# Minibinder design against peroxynitrite isomerase

Target, peroxynitrite isomerase: MAFVIPEGLHEDLYPLAWMVGKWGGKGMGEYPGVPKFEYTQEVIFRHDGRPFLEYSSRSWLIDSNGDVIRPGASESGYWRIKPNRVLEVVIAHSTGLAEGWVGRISEDRPAIQLAWDSAYVAPTAKTVEDGARLYGLVDGQLFTSYDMAAMGKELQAHLWSSLERQVEA

Starting binder: EDYETYKRLLDDIDKLLRSGKSYQEVKQYIKENYPDIYIEIYGENGDELTDEETTERLKFYLSFLFKKLKQ

This is the structural model for those sequences.
């Protein structure tokens, strides 16, 4: 399947063309001291022709029947493209965390790994000490994962999801 | 396992799924061509997994595969 360049996309963002759009699907999460849980997620990458993507993610916890229990955390930010396929990403979270991430767009396939660079943790927010993010495309689906080091635990997988491209109304 | 094996496996999975193969058919391919990785994904009793369990196991492993491939 060939990638279509979104209309008006800044040419520096062409290596990210595969991410642009609205994505929806299911994910799972766990962490020490927390029972395994499932959620649905909506991820949006938009652009306005400038050399960055607008990013947002919303999630909803679901029960074993797939029914929404409650809204989960949300986050939003910007993915800034730099020379040599370098990414600088800033994200603010509804949980009181704001982060800077750095990474690189893979030359071999539609995949990105982001490494934790820095963070602000609001006075009442839980401390997070490290993280890693992955975004990759397989069979037209956006696979994501988030590893986290928090509360004295070493960096380990926390959230992962598979999302399908959604048709906008 | 080495980088080239993981890269080939991810390419194989992507090609099979895009060609219309089911997750069960992908599982069988992995069993025949990557037997040690088959155990890692599906366990020793992987043949007994339901369609849903088979799909969930592979999707989780894809996140791991992407982590193994350097950008």
């Amino acid at each position: 399947m060939a990638f279509v360049i979104p209309e008006g996309l800044h040419e520096d963002l062409y290596p990210l063309a595969w991410m642009v759009g609205k994505w929806g699907g299911k994910g799972m999460g766990e962490y020490p001291g927390v029972p395994k849980f499932e959620y649905t997620q909506e991820v949006i990458f938009r652009h306005d022709g400038r050399p960055f993507l607008e990013y947002s993610s919303r999630s909803w916890l679901i029960d074993s029947n797939g029914d929404v229990i409650r809204p989960g955390a949300s986050e939003s930010g910007y993915w800034r493209i730099k020379p040599n396929r370098v990414l600088e990403v800033v994200i603010a979270h509804s949980t009181g965390l704001a982060e800077g991430w750095v990474g690189r767009i893979s030359e071999d396939r539609p995949a990105i790994q982001l490494a934790w660079d820095s963070a602000y943790v609001a006075p009442t927010a839980k401390t997070v000490e490290d993280g890693a993010r992955l975004y990759g495309l397989v069979d037209g689906q956006l696979f994501t994962s988030y590893d986290m080091a928090a509360m004295g635990k070493e960096l380990q997988a926390h959230l992962w999801s598979s999302l399908e491209r959604q048709v906008e109304a | 396992e080495d980088y080239e094996t993981y890269k080939r496996l991810l390419d194989d999975i992507d090609k099979l799924l895009r060609s219309g193969k089911s997750y069960q058919e992908v599982k069988q391919y992995i069993k025949e061509n990557y037997p040690d990785i088959y155990i890692e994904i599906y366990g020793e009793n992987g043949d007994e997994l339901t369609d849903e369990e088979t799909t969930e196991r592979l999707k989780f492993y894809l996140s791991f595969l992407f982590k193994k491939l350097k950008q």

All structures and effects described here are computed predictions, and none has been confirmed by experiment.

## The surface around target Val138, Asp139, Phe143 and Trp160

The starting binder is the first template, the design to which a mutation is added and against which it is judged. Asp14→Ile replaces an aspartate on binder helix 1 that rests against target Val138 and hydrogen-bonds to the backbone of target Asp139. The design is a poorer predicted binder. No reliable bound structure emerges, but a likely cost is the hydrogen bond, which an isoleucine side chain cannot make.

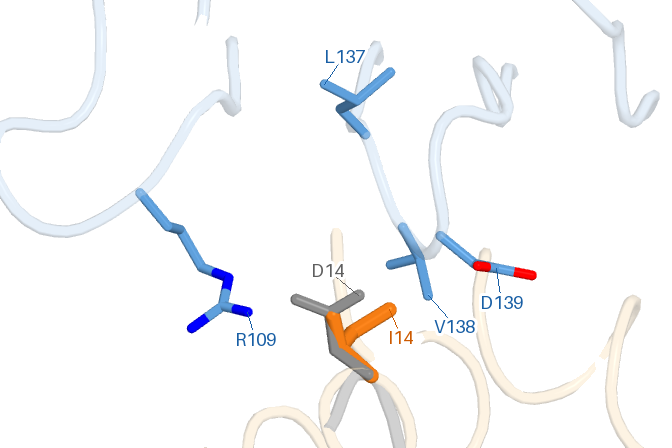
Asp14→Ile overlaid on the template's pose, with the old side chain gray, the new one orange, and target Arg109, Leu137, Val138 and Asp139 blue. Here and below, any dashes link polar atoms that lie close in one sampled model; the text goes by what most predictions agree on, which may be fewer bonds.

On binder helix 4, Leu62→Ile reshapes a side chain that lies against target Phe143. The mutation is expected to enhance affinity greatly, and this design becomes the template. Ile62 keeps the Phe143 contact and also reaches target Val138. Branching closer to the backbone may suit this hydrophobic patch better.

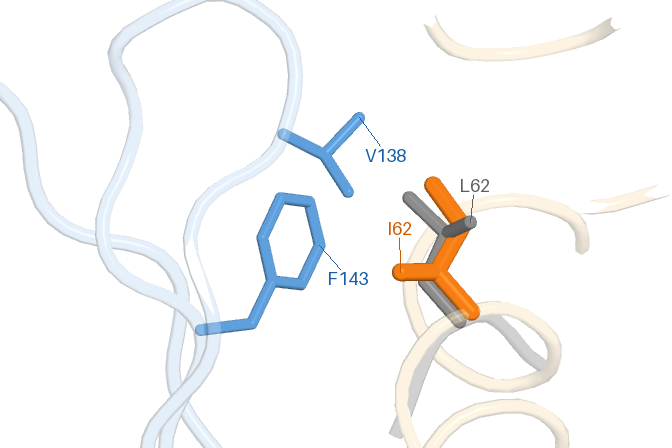
Leu62→Ile beside target Val138 and Phe143.

Phe60→Lys puts a charged chain in place of the binder ring that meets target Trp160. This is predicted to be highly damaging. The binder cannot be placed with confidence, so the cause is uncertain, though holding a charge against a largely nonpolar surface could be costly.

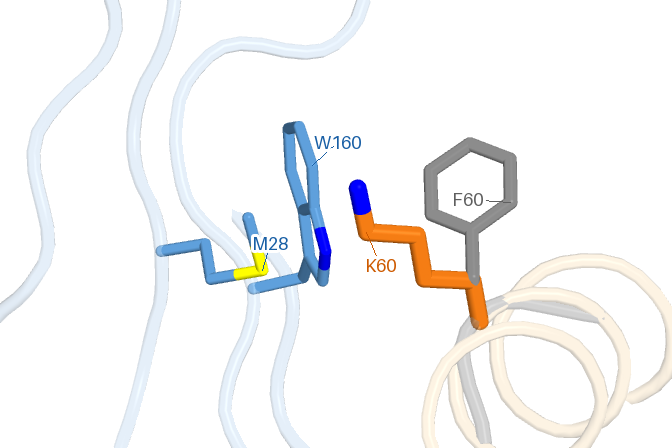
Phe60→Lys overlaid on the template's pose, near target Met28 and Trp160.

Asp14→Arg reverses the charge of the binder residue that touches target Val138 and bonds to the Asp139 backbone. The result is a much poorer predicted binder, with no dependable pose. Arginine probably cannot reproduce the short aspartate's hydrogen bond, and nearby target Arg109 may repel it.

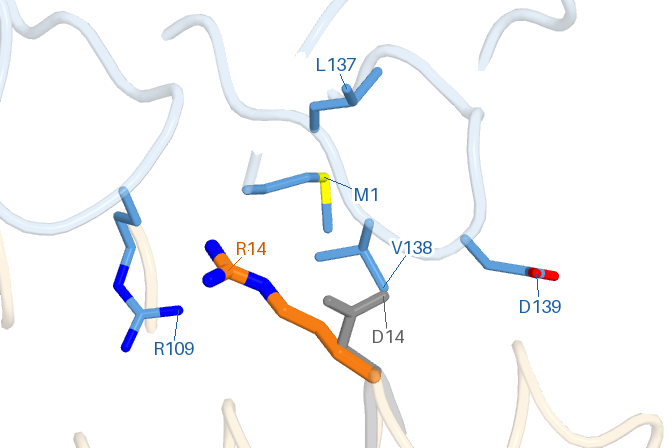
Asp14→Arg overlaid on the template's pose, near target Arg109, Val138 and Asp139.

Binder Leu17 leans on target Asp139, and Leu17→Ile changes its shape without changing its size. The mutation is expected to hurt badly. The modelled complex is too uncertain to give contacts, but a β-branched side chain, one that forks next to the backbone, may fit this part of the helix poorly.

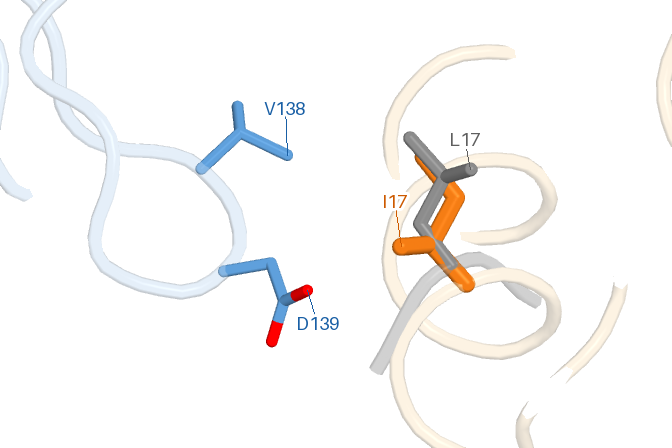
Leu17→Ile with target Val138 and Asp139.

Asp14→Glu keeps the binder's negative charge while lengthening the side chain that meets target Val138 and the Asp139 backbone. It is expected to reduce affinity. Glu14 still touches Val138, but the hydrogen bond disappears, as does the contact between binder Ile62 and Val138. With isoleucine and arginine also unfavorable here, the position seems to need aspartate's exact reach.

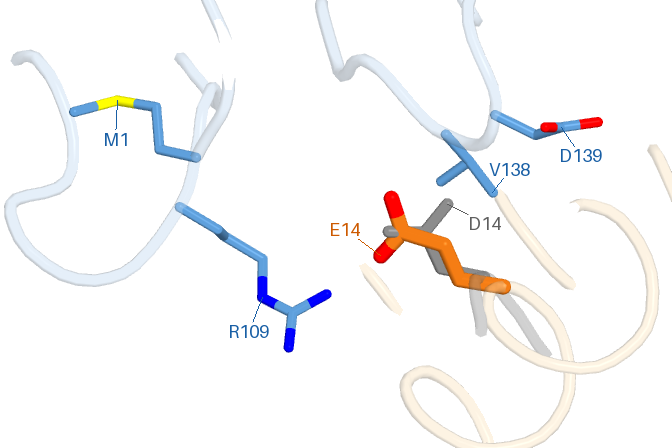
Asp14→Glu among target Met1, Arg109, Val138 and Asp139.

## The target's strands and the Arg109 loop

Near the end of binder helix 4, Lys70→Leu replaces a lysine that lies against target Gln113. This design is a far better predicted binder and takes over as the template. Leu70 retains Gln113 and adds target Ala111 and Leu134, probably extending the hydrophobic interface over a surface that lysine covers poorly.

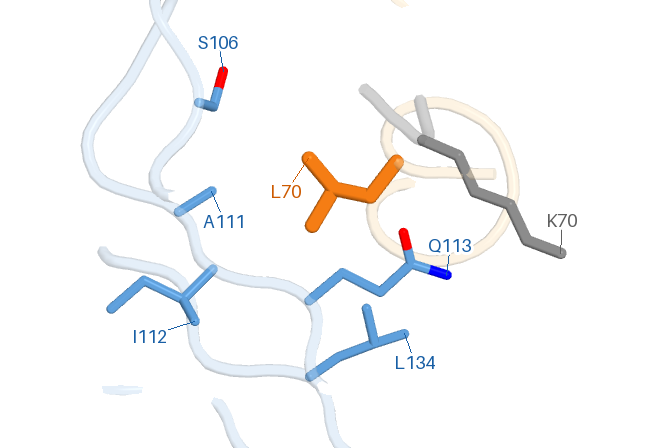
Lys70→Leu facing target Ala111, Gln113 and Leu134.

Leu10→Met gives the binder a longer, more flexible side chain where leucine sits against target Arg109. The change is predicted to be very harmful. Met10 only grazes target Arg109 and Val138, and binder Ile62 loses touch with Val138. Leucine's compact shape may be what seats helix 1 against the arginine.

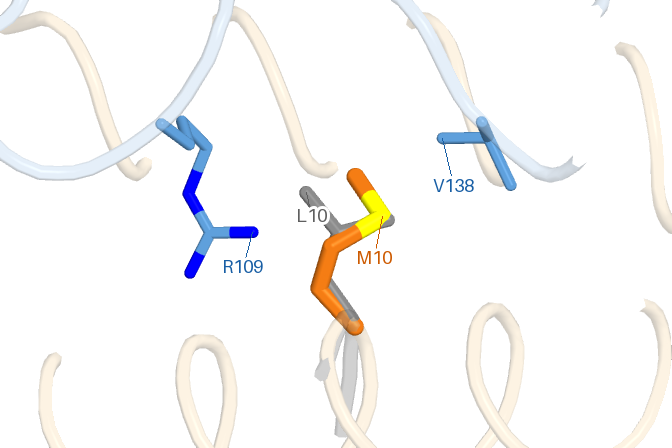
Leu10→Met near target Arg109 and Val138.

Binder Lys67 touches target Leu134 and forms a salt bridge with target Asp147. Lys67→Arg is predicted to be tolerated, with no clear gain, so the template keeps lysine. Arginine makes the same contacts, suggesting that either long, positive side chain serves.

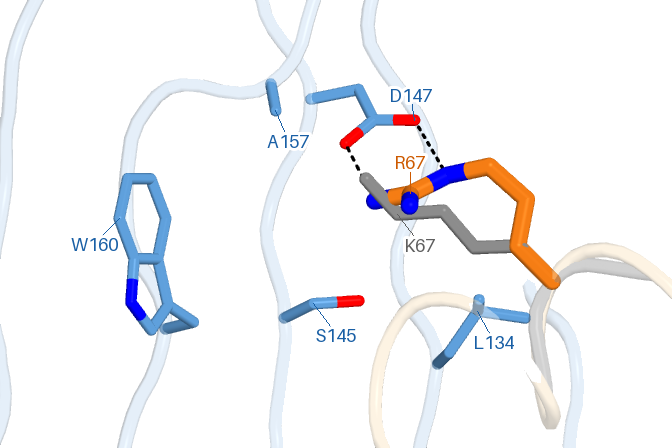
Lys67→Arg with target Leu134, Asp147 and Trp160.

Ser63→Leu enlarges a small polar binder residue that only skims target Phe143, Thr144 and Trp160. The mutation is predicted to be advantageous and joins the template. Leu63 sits firmly against those residues and target Ser145, likely filling space that serine leaves open. That apparently outweighs the losses elsewhere: binder Tyr23 and Lys59 no longer hydrogen-bond to target Gln141, and binder Phe66 parts from target Phe143.

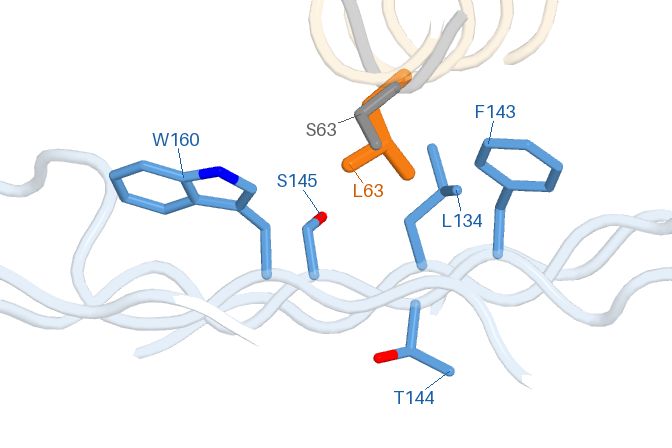
Ser63→Leu among target Phe143, Thr144, Ser145 and Trp160.

Phe60→Ile removes the binder's aromatic ring from target Trp160 while keeping the position nonpolar. It is predicted to be harmless but no real improvement, and Phe60 stays. Ile60 makes only slight contact with Trp160. Close ring packing therefore looks dispensable, which points to charge or polarity as the trouble with lysine here.

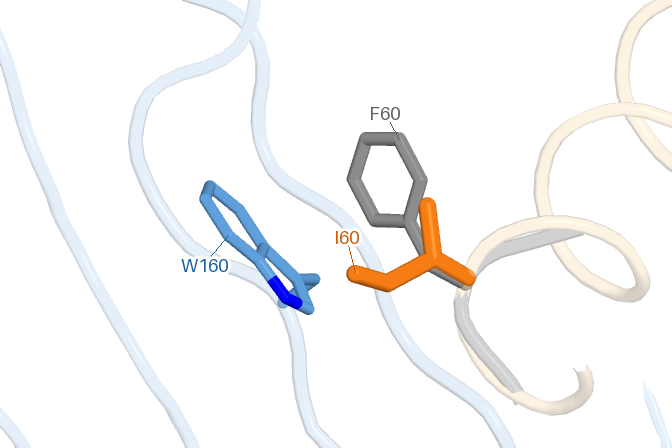
Phe60→Ile next to target Trp160.

Binder Phe66 contacts target Arg109, Ala111, Leu134, Gly136 and Val138, and Phe66→Glu exchanges its ring for a carboxylate. This is expected to reduce affinity sharply. No trustworthy pose is obtained. Glutamate presumably sacrifices the ring's broad packing and brings a charge into a mostly nonpolar hollow.

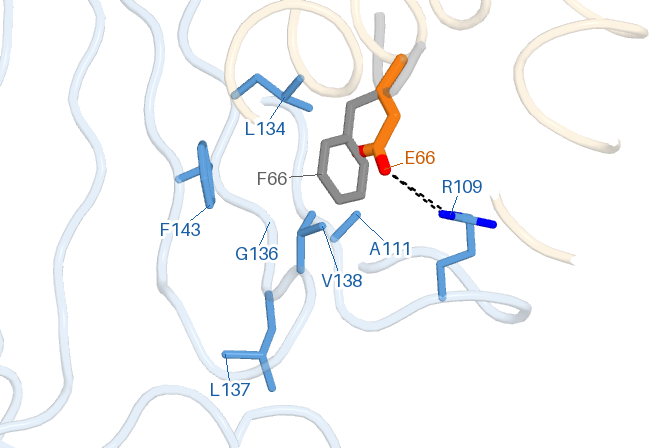
Phe66→Glu with target Arg109, Ala111, Leu134, Gly136 and Val138.

Leu10→Asp places a negative charge where the binder's leucine rests on target Arg109. The design is a far poorer predicted binder, and its position on the target is unresolved. Although aspartate could in principle pair with arginine, this result and the methionine one suggest that well-shaped nonpolar packing matters more here.

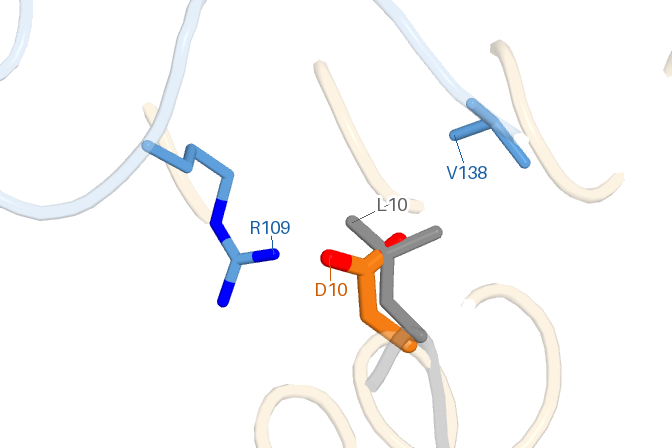
Leu10→Asp overlaid on the template's pose, near target Arg109 and Val138.

## Target Phe143 and the loops at the rim

Ile62→Val trims a carbon from the binder side chain that spans target Val138 and Phe143. Predicted binding is essentially unchanged, and the template retains isoleucine. Val62 touches Phe143 but not Val138, so the Val138 contact alone is unlikely to explain isoleucine's advantage over leucine. The β-branching shared by valine and isoleucine may count for more.

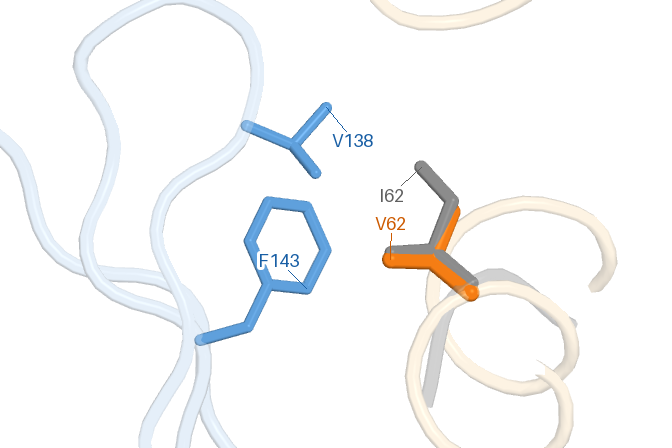
Ile62→Val beside target Val138 and Phe143.

Lys7→Asp reverses the charge of a binder residue that just brushes target Arg109. It is expected neither to help nor to hurt, and is not carried forward. Asp7 does form a salt bridge with Arg109, but at the edge of the interface, competition from water may leave that pairing worth little.

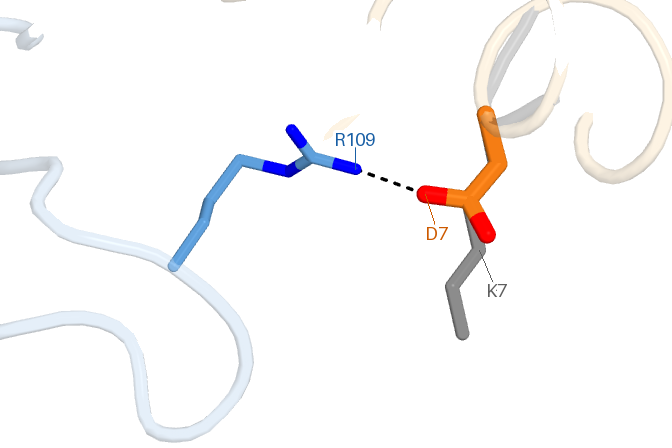
Lys7→Asp with target Arg109.

Binder Lys59 lies along target Phe143 and Ser162 and hydrogen-bonds to the serine. Lys59→Leu is predicted to be harmful. Leu59 keeps only the Phe143 contact, and losing Ser162 seems to cost more than is gained as binder Glu56 moves clear of the like-charged target Glu38.

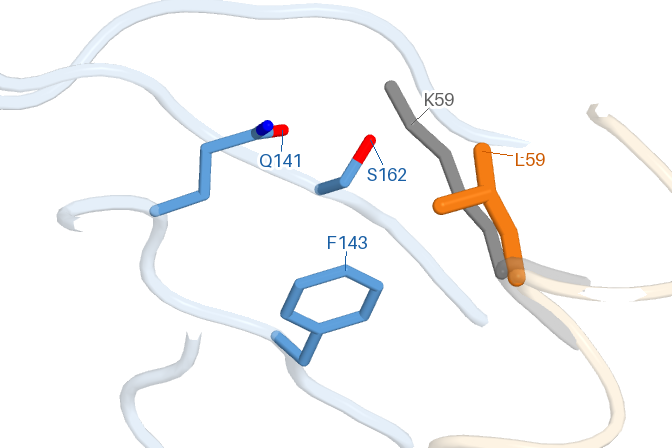
Lys59→Leu near target Gln141, Phe143 and Ser162.

Leu17→Val shortens the binder side chain resting on target Asp139. The mutation is predicted to be severely damaging. Val17 still meets Asp139 and binder Tyr23 regains its hydrogen bond to target Gln141, but binder Ile62 and Leu63 lose target Val138 and Ser145, respectively. The local contact does not explain so large an effect; as with isoleucine here, β-branching may disturb how the helices sit.

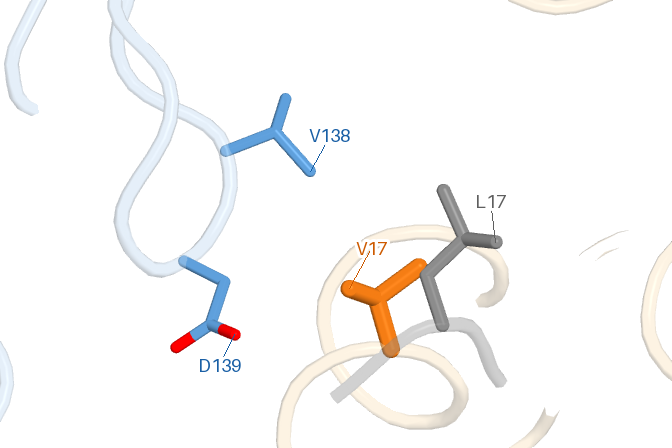
Leu17→Val with target Val138 and Asp139.

## The whole interface

The best design combines Leu62→Ile, Ser63→Leu and Lys70→Leu. It is a far better predicted binder than the starting sequence, and its interface is modelled with confidence.

Final binder: EDYETYKRLLDDIDKLLRSGKSYQEVKQYIKENYPDIYIEIYGENGDELTDEETTERLKFYILFLFKKLLQ

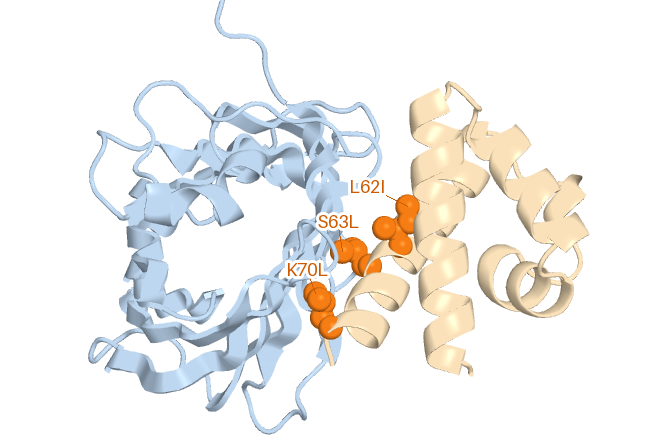
The final complex, with the target pale blue, the binder pale orange, and side chains that differ from the start as orange spheres.

The predictions favor a hydrophobic face on binder helix 4 laid across the target's strands: isoleucine or valine at 62 against Phe143, leucine at 63 by Phe143 and Trp160, phenylalanine at 66 over Gly136, and leucine at 70 on Ala111 and Leu134. Around this core, they favor binder Lys59 bonded to target Ser162, phenylalanine or isoleucine at 60, and lysine or arginine at 67 paired with target Asp147.

On binder helix 1, they favor a precise fit to the target's loops, with Leu10 on target Arg109, Asp14 bonded to the backbone of target Asp139, and Leu17 against that same residue. Binder position 7 accepts either lysine or aspartate. The changes to avoid, on these predictions, are lysine at 60, glutamate at 66, leucine at 59, β-branching at 17, and replacement of Leu10 or Asp14, even by relatives as close as methionine and glutamate.